Reviewing a minibinder against a putative cold-shock DNA-binding protein

The starting design is a helical minibinder of 90 residues, set against a helical region of a putative cold-shock DNA-binding protein from Actinomycetes. All structures and binding effects described here are computed, not measured.

Target sequence: MVQGKVIRFDEVRGYGFVAPDSGGDDVFIHVNDLEFDKRNLAVGAVVDFAVEDGDRGLKASTVTLVTPAPASALAPAMASAAVGSGSAAPAPAFLPPLSDVGSRPDGDGPSERELAVEVTEVLLAAVPTLTAEQVLATRGAFVAVARSHGWV

Starting design: SEALRAMARALQGLSESELISLFKALVSLAGIYNARRAARSSSSGSPSSDEDFEEFVEQMAEVFAEAIFGDDEEGKEEFKRFLRELARRQ

This is the structural model for those sequences.
């Protein structure tokens, strides 16, 4: 039996990953292998599991809960409930995020700025529960790829 | 591709529904900008445009698969196949 901490869990798809305390590669967990209620499995939970020698890589079996993840009262992204509509305002102050694209030295200024604005709008419209960090990282990567393809 | 790795790390923790919505939105927007490049630049050949768009789809599929599966190559390939099909249906 190996102990590890859950570093990622997708309860909708029923899988996650555990980082073993002993080190080594992350171990894949499927909710079908849990010996406890999957609702107690969350990022930060400590679990005991048997590592199987599956040729497809390490996977956990017989997963038992050691320490549930701490229930942070503020962990629910309250922003998702409050922010579901707010970003649509056409305020000029919305522009400061564009300066975050300091890696645009050779782009067509208006096109690259237009891309950054459109990406931000599209991200918020598609998934309004995104954190600011997720929006900025996704926008940065999109702009970088767009520049490499000559779209801007 | 430090930006792509940062994106993959940032996307960890999103639900399947959120990831799929995000992927569709990014692919749709990429199609628009790929077409705008063709209109703004006289270098546009349909074949070159299609290759760039398909490469973008592969890059996004890799990022999203990495965010979910990490070192699980089999899971990554299966998820990338799923995402490619989504992109085709646009």
């Amino acid at each position: 039996m190996v102990q590890g901490k859950v570093i990622r869990f997708d309860e909708v798809r029923g899988y996650g990953f555990v980082a073993p305390d002993s080190g080594g590669d992350d171990v894949f967990i499927h909710v079908n292998d849990l010996e406890f209620d999957k609702r107690n499995l969350a990022v930060g939970a400590v679990v005991d599991f048997a590592v199987e020698d599956g040729d497809r890589g390490l996977k956990a079996s017989t997963v038992t809960l050691v320490t549930p993840a701490p229930a942070s009262a503020l962990a629910p992204a309250m922003a998702s409930a409050a922010v579901g509509s707010g970003s649509a305002a056409p305020a000029p102050a919305f522009l400061p995020p564009l300066s975050d694209v300091g890696s645009r030295p050779d782009g067509d200024g208006p096109s690259e700025r237009e891309l950054a604005v459109e990406v931000t709008e599209v991200l918020l419209a598609a998934v309004p529960t995104l954190t600011a960090e997720q929006v900025l990282a996704t926008r940065g990567a999109f702009v970088a790829v767009a520049r490499s393809h000559g779209w801007v | 591709s430090e930006a792509l790795r940062a994106m993959a790390r940032a996307l960890q923790g999103l639900s399947e529904s959120e990831l799929i919505s995000l992927f569709k939105a990014l692919v749709s927007l990429a199609g628009i900008y790929n077409a705008r490049r063709a209109a703004r630049s006289s270098s546009s050949g349909s074949p070159s445009s299609d290759e760039d768009f398909e490469e973008f789809v592969e890059q996004m599929a890799e990022v999203f698969a990495e965010a979910i599966f990490g070192d699980d190559e089999e899971g990554k390939e299966e998820f990338k196949r799923f995402l490619r099909e989504l992109a085709r249906r646009q």

The binder's first helix lies along target Gln134, Thr138, Ala141 and Val145. From its second helix, Leu22, Leu26 and Leu29 cover a largely nonpolar surface that includes target Val119, Leu123, Val127 and Phe142, while Tyr33 hydrogen-bonds to target Glu118 and Asn34 to target Trp151. The third helix brings Phe56 against target Phe142, Val145 and Trp151. Each mutant is made from the incumbent, the best design so far, and compared with it. Substitutions always refer to the binder.

Y33W/N34S is predicted to be neutral, and the starting design remains the incumbent. In the second helix, Trp33 keeps the hydrogen bond to target Glu118 and extends to target Ser111, Glu114 and Val152. Ser34 still touches target Trp151 but lacks the asparagine's hydrogen bond, so gain and loss may cancel.

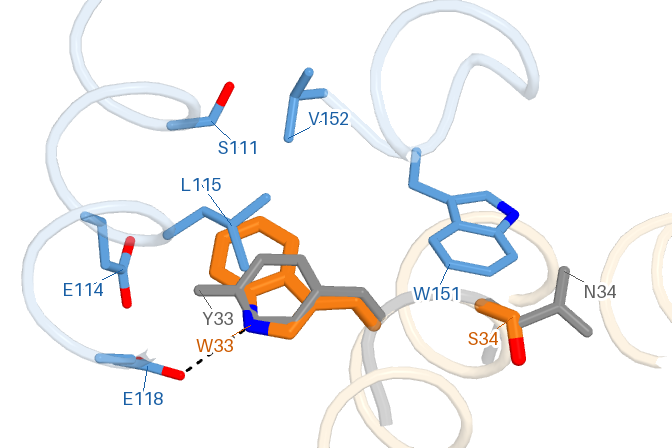
Y33W/N34S near target Leu115, Glu118 and Trp151, with old side chains in gray, new ones in orange and target residues in blue. Throughout, dashed lines are the polar contacts of just the one model drawn; some don't hold up in repeat predictions, and the text doesn't count them.

F56Y/A67K ranks lower and is dropped. Tyr56 meets the same target residues as the phenylalanine, and position 67, also in the third helix, makes no lasting contact in either form. Binder Leu26 loses target Phe142 as the binder moves. A hydroxyl may be awkward in this nonpolar patch, though the lysine could also contribute.

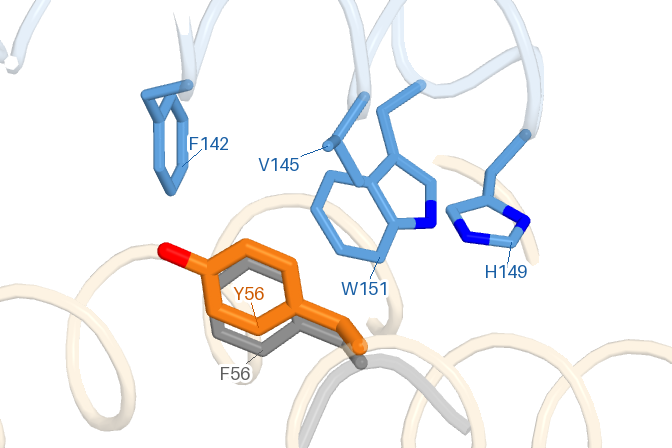
F56Y beside target Phe142, Val145, His149 and Trp151.

F56H/A67G is predicted to destabilize the complex severely and is discarded. His56 keeps target Val145 and meets His149, but loses Phe142 and Trp151. The smaller, more polar ring probably fills this site poorly, and Gly67, though away from the target, may loosen the third helix.

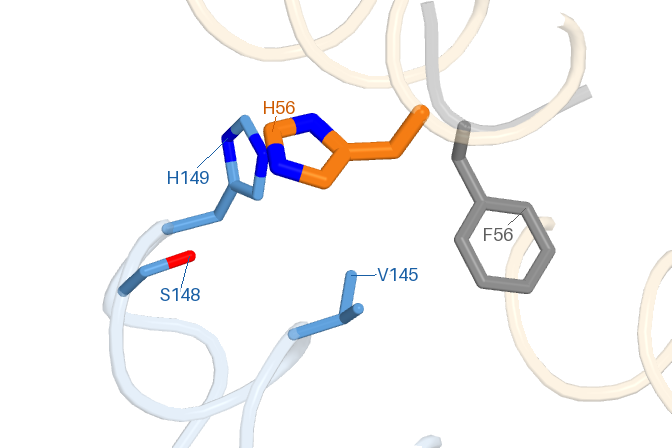
F56H with target Val145, Ser148 and His149.

A3P/D52L/E54R/D71N ranks higher and becomes the incumbent. Pro3, at the start of the first helix where proline is easily accommodated, adds target Ala144 to the existing contact with Ala141. Leu52 in the third helix replaces a charge with a nonpolar surface against target His149. Neither Arg54 nor the loop residue Asn71 engages the target steadily, but binder Phe82 now reaches target Phe28. No single substitution can be credited.

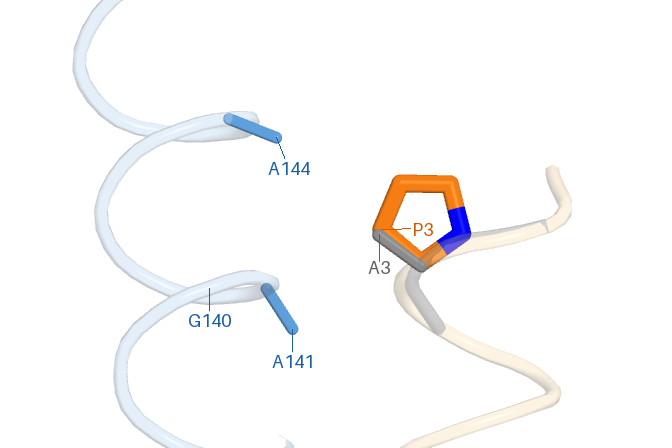
A3P next to target Gly140, Ala141 and Ala144.

The predicted effect of R36K/R81E is negligible, so the incumbent stays. Arg36 in the second helix only grazes target Glu118, and Lys36 has no regular partner. Position 81 in the fourth helix is off the interface with either charge, which fits the lack of effect.

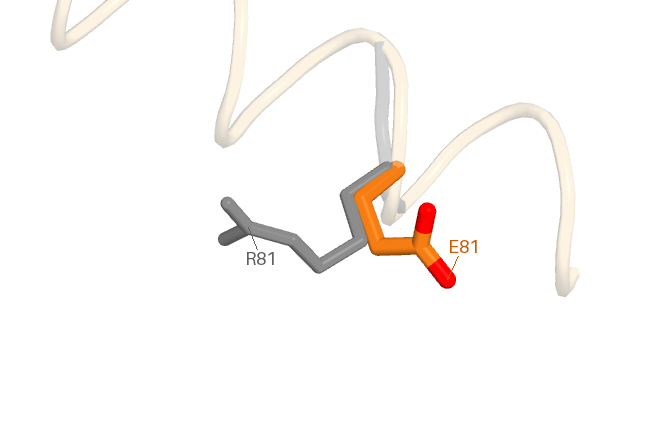
R81E, with no target residue close enough to be drawn.

M7F/Y33M/F82A is predicted to weaken binding sharply and is not kept. Phe7 in the first helix adds target Ala137. Met33 gains target Phe142 but gives up the hydrogen bond to Glu118, which forms a salt bridge with binder Arg36 instead. Ala82 abandons the aromatic contacts with target Tyr15, Phe17 and Phe28. Losing either ring could be costly, and the effects cannot be separated.

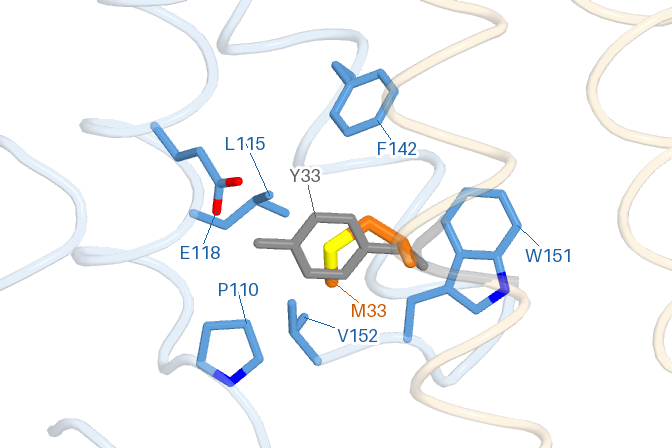
Y33M among target Leu115, Glu118, Phe142 and Trp151.

E16Y/L26M ranks level with the incumbent and does not replace it. Early in the second helix, Tyr16 reaches target Phe17, Phe28 and Gly57, where the glutamate had no partner. Met26 holds target Thr138 and Phe142 but lets go of Leu123. The new aromatic contact may be worth little, or may be offset by a looser fit at position 26.

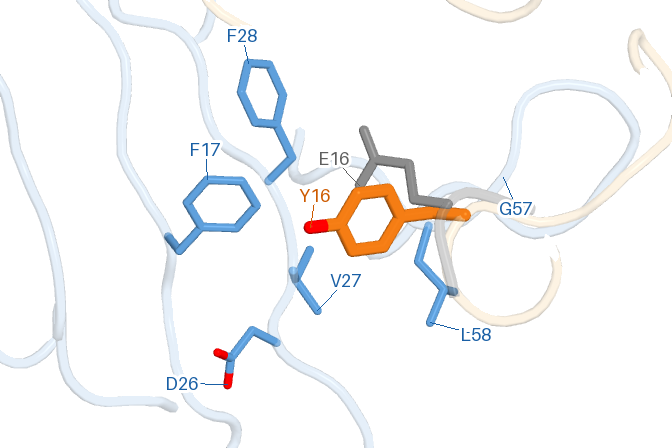
E16Y near target Phe17, Phe28 and Gly57.

L4N/L22Q/R89A is predicted to be strongly deleterious and is set aside. Gln22 keeps target Leu123 and hydrogen-bonds to Thr138, but loses Val127. Asn4 gives up the leucine's faint contact with target Ala141 and Val145, while position 89 in the fourth helix stays clear of the target. Replacing nonpolar leucines with amides is the likeliest cost, and the new hydrogen bond does not appear to repay it.

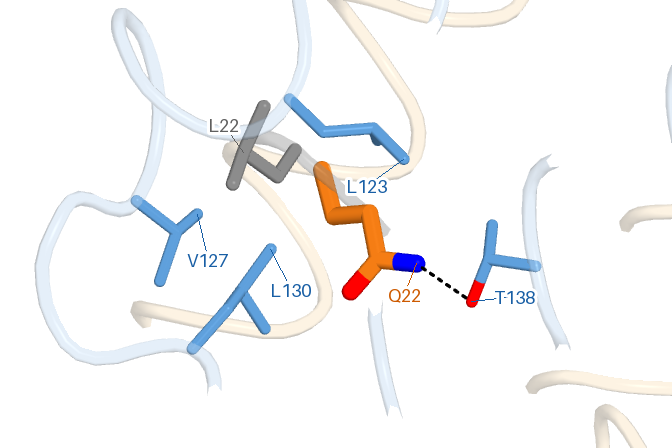
L22Q with target Leu123, Val127, Leu130 and Thr138.

R36L/R37K/E55K is predicted to leave binding about unchanged, and the incumbent stands. Leu36 has no steady contact. Lys37 stays against target Gly150 and Trp151 without the arginine's hydrogen bond to the His149 backbone, and Lys55 in the third helix only brushes that histidine. These polar contacts seem dispensable in this arrangement.

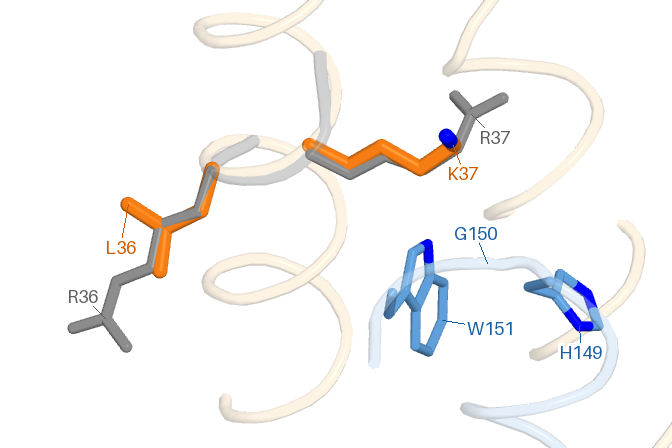
R37K and R36L near target His149, Gly150 and Trp151.

For S21K/A30Y/Q59H the predicted effect is negative, and the mutant is dropped. Lys21 forms a salt bridge with target Asp25, Tyr30 adds a hydrogen bond to target His149, and His59 keeps target Val145. However, binder Asn34 loses target Trp151 altogether, and binder Arg37 loses target Gly150. The bulky ring at position 30 may displace these neighbors along the second helix.

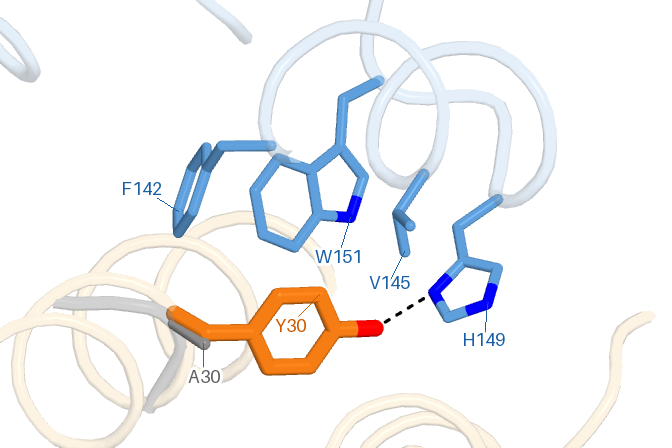
A30Y against target Phe142, Val145, His149 and Trp151.

E55D/I68Y/E78H is predicted to stabilize the complex and takes over as the incumbent. The shorter Asp55 adds a hydrogen bond to target His149. His78 in the fourth helix keeps target Phe17 and hydrogen-bonds to target Asp26, a partner that a glutamate would tend to repel. Tyr68, unlike the isoleucine, makes light contact with target Arg13, Phe28 and His30. Better polar pairing is a plausible source of the gain.

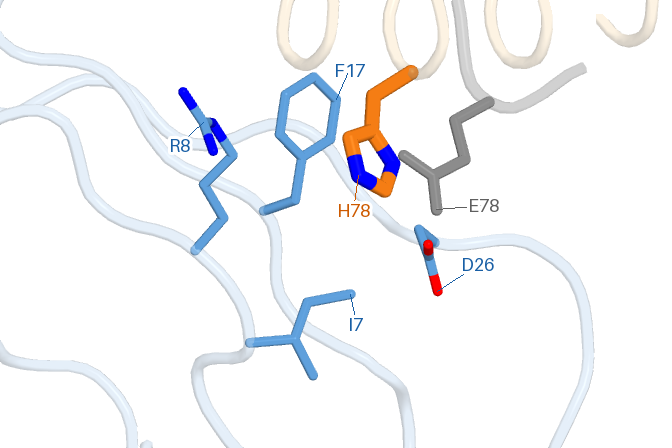
E78H beside target Arg8, Phe17 and Asp26.

S15Y/F69A is predicted to strengthen binding and is carried forward. Both positions lie in loops. Binder Tyr15, like the serine, has no lasting contact, and Ala69 trades the phenylalanine's contacts with target Tyr15, Phe17 and Phe28 for a glancing one with Arg56. The binder resettles, with its Leu22 reaching target Leu130 and its Asp72 losing a salt bridge to target Arg8. These contacts do not explain the improvement.

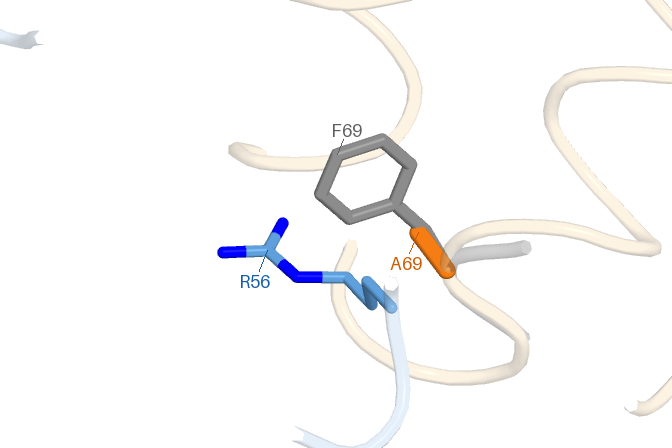
F69A with target Arg56.

A30V/Y68K/D72S ranks far lower and is discarded. Val30 touches target Phe142 and Trp151 as the alanine does, position 68 is now off the interface with either residue, and Ser72 forfeits a salt bridge with target Arg56. Binder Leu26 loses target Thr138, binder Tyr33 loses target Trp151, and binder Asp55 loses its hydrogen bond to target His149. Valine branches close to the backbone and may wedge the second helix out of place, though the lost salt bridge could matter too.

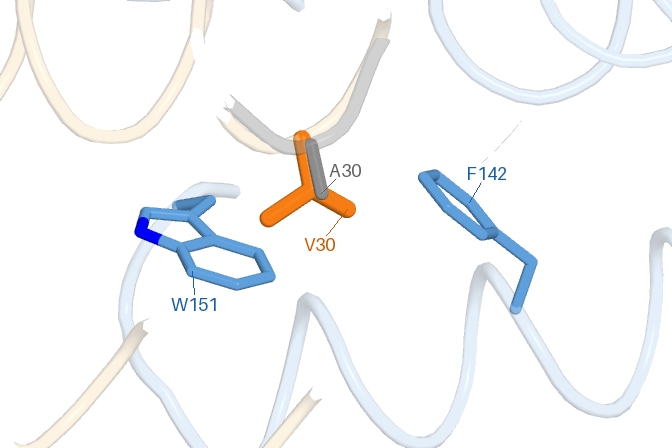
A30V beside target Phe142 and Trp151.

A30Q/R37Y/F82M is predicted to be beneficial and becomes the incumbent. Gln30 keeps target Phe142 and Trp151, perhaps because its flexible chain fits where valine and tyrosine are awkward. Tyr37 gives up the hydrogen bond to the target His149 backbone and lies against target Arg56 and Trp151, both good partners for an aromatic ring. Position 82 is by now out of contact with either residue. The binder's loop residues Ser46 and Pro47 gain target Arg56 and Phe28, respectively, and the credit stays with the set.

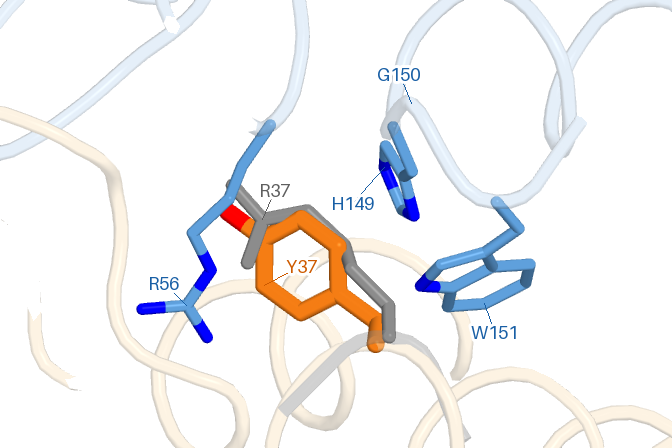
R37Y near target Arg56, His149, Gly150 and Trp151.

Y33L/S43P/D55S is predicted to weaken binding and is not adopted. Leu33 keeps target Leu115 and Trp151 and gains Phe142, but cannot hydrogen-bond to Glu118. Ser55 loses the aspartate's salt bridge with target Arg8 and its contacts with target Phe17 and His149. Pro43 removes only a marginal loop contact with target Asp55. The polar losses at binder positions 33 and 55 are the probable causes.

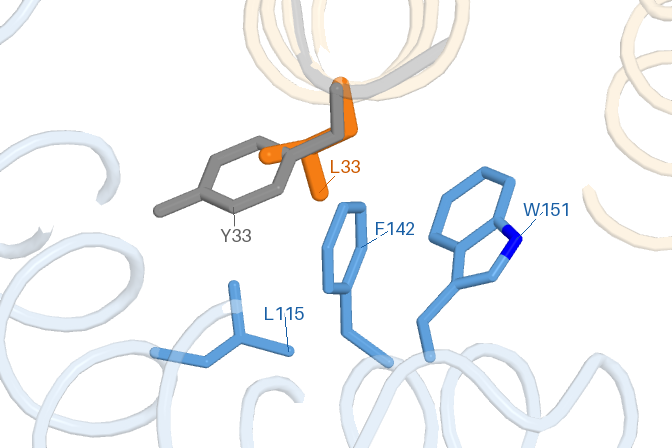
Y33L with target Leu115, Phe142 and Trp151.

The best design overall carries A3P/S15Y/A30Q/R37Y/D52L/E54R/E55D/I68Y/F69A/D71N/E78H/F82M. It ranks far above the start, and its interface is predicted with confidence.

Final design: SEPLRAMARALQGLYESELISLFKALVSLQGIYNARYAARSSSSGSPSSDELFRDFVEQMAEVFAEAYAGNDEEGKEHFKRMLRELARRQ

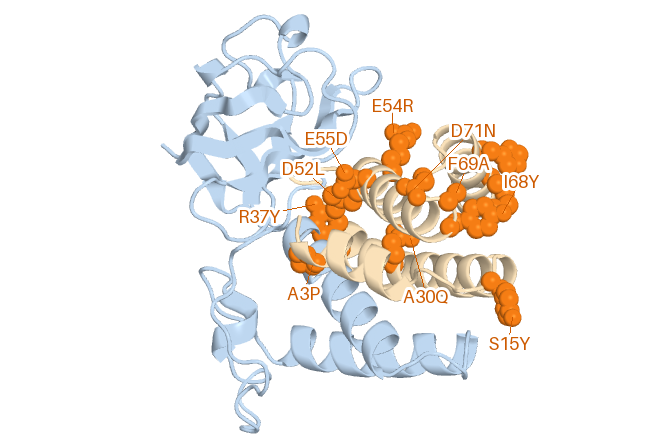
The final complex, with the target in pale blue, the binder in pale orange and side chains that differ from the start as orange spheres.

The predictions favor a binder that covers the target's nonpolar helical face, from Leu123, Val127 and Leu130 to Phe142, Val145 and Trp151. Binder Leu22, Leu26, Leu29 and Phe56 form that core, with Pro3 and Met7 against target Ala141. Methionine appears tolerated at position 26, whereas mutants with glutamine at 22, or tyrosine or histidine at 56, all rank lower. Position 33 seems to need an aromatic residue that can hydrogen-bond to target Glu118: tyrosine or tryptophan rather than methionine or leucine. At position 30, alanine and glutamine are favored over valine and tyrosine.

Around this core, the predictions favor binder Asn34 and Tyr37 against target Trp151, Leu52 against target His149, and Asp55 linking target His149 and Arg8. Extra contacts with the target's strand residues Tyr15, Phe17 and Phe28 come and go without tracking the ranking, so they are a poor reason to disturb the helical interface. Because every mutant combines substitutions, these preferences remain inferences, best supported where different mutants agree, as at positions 33 and 56.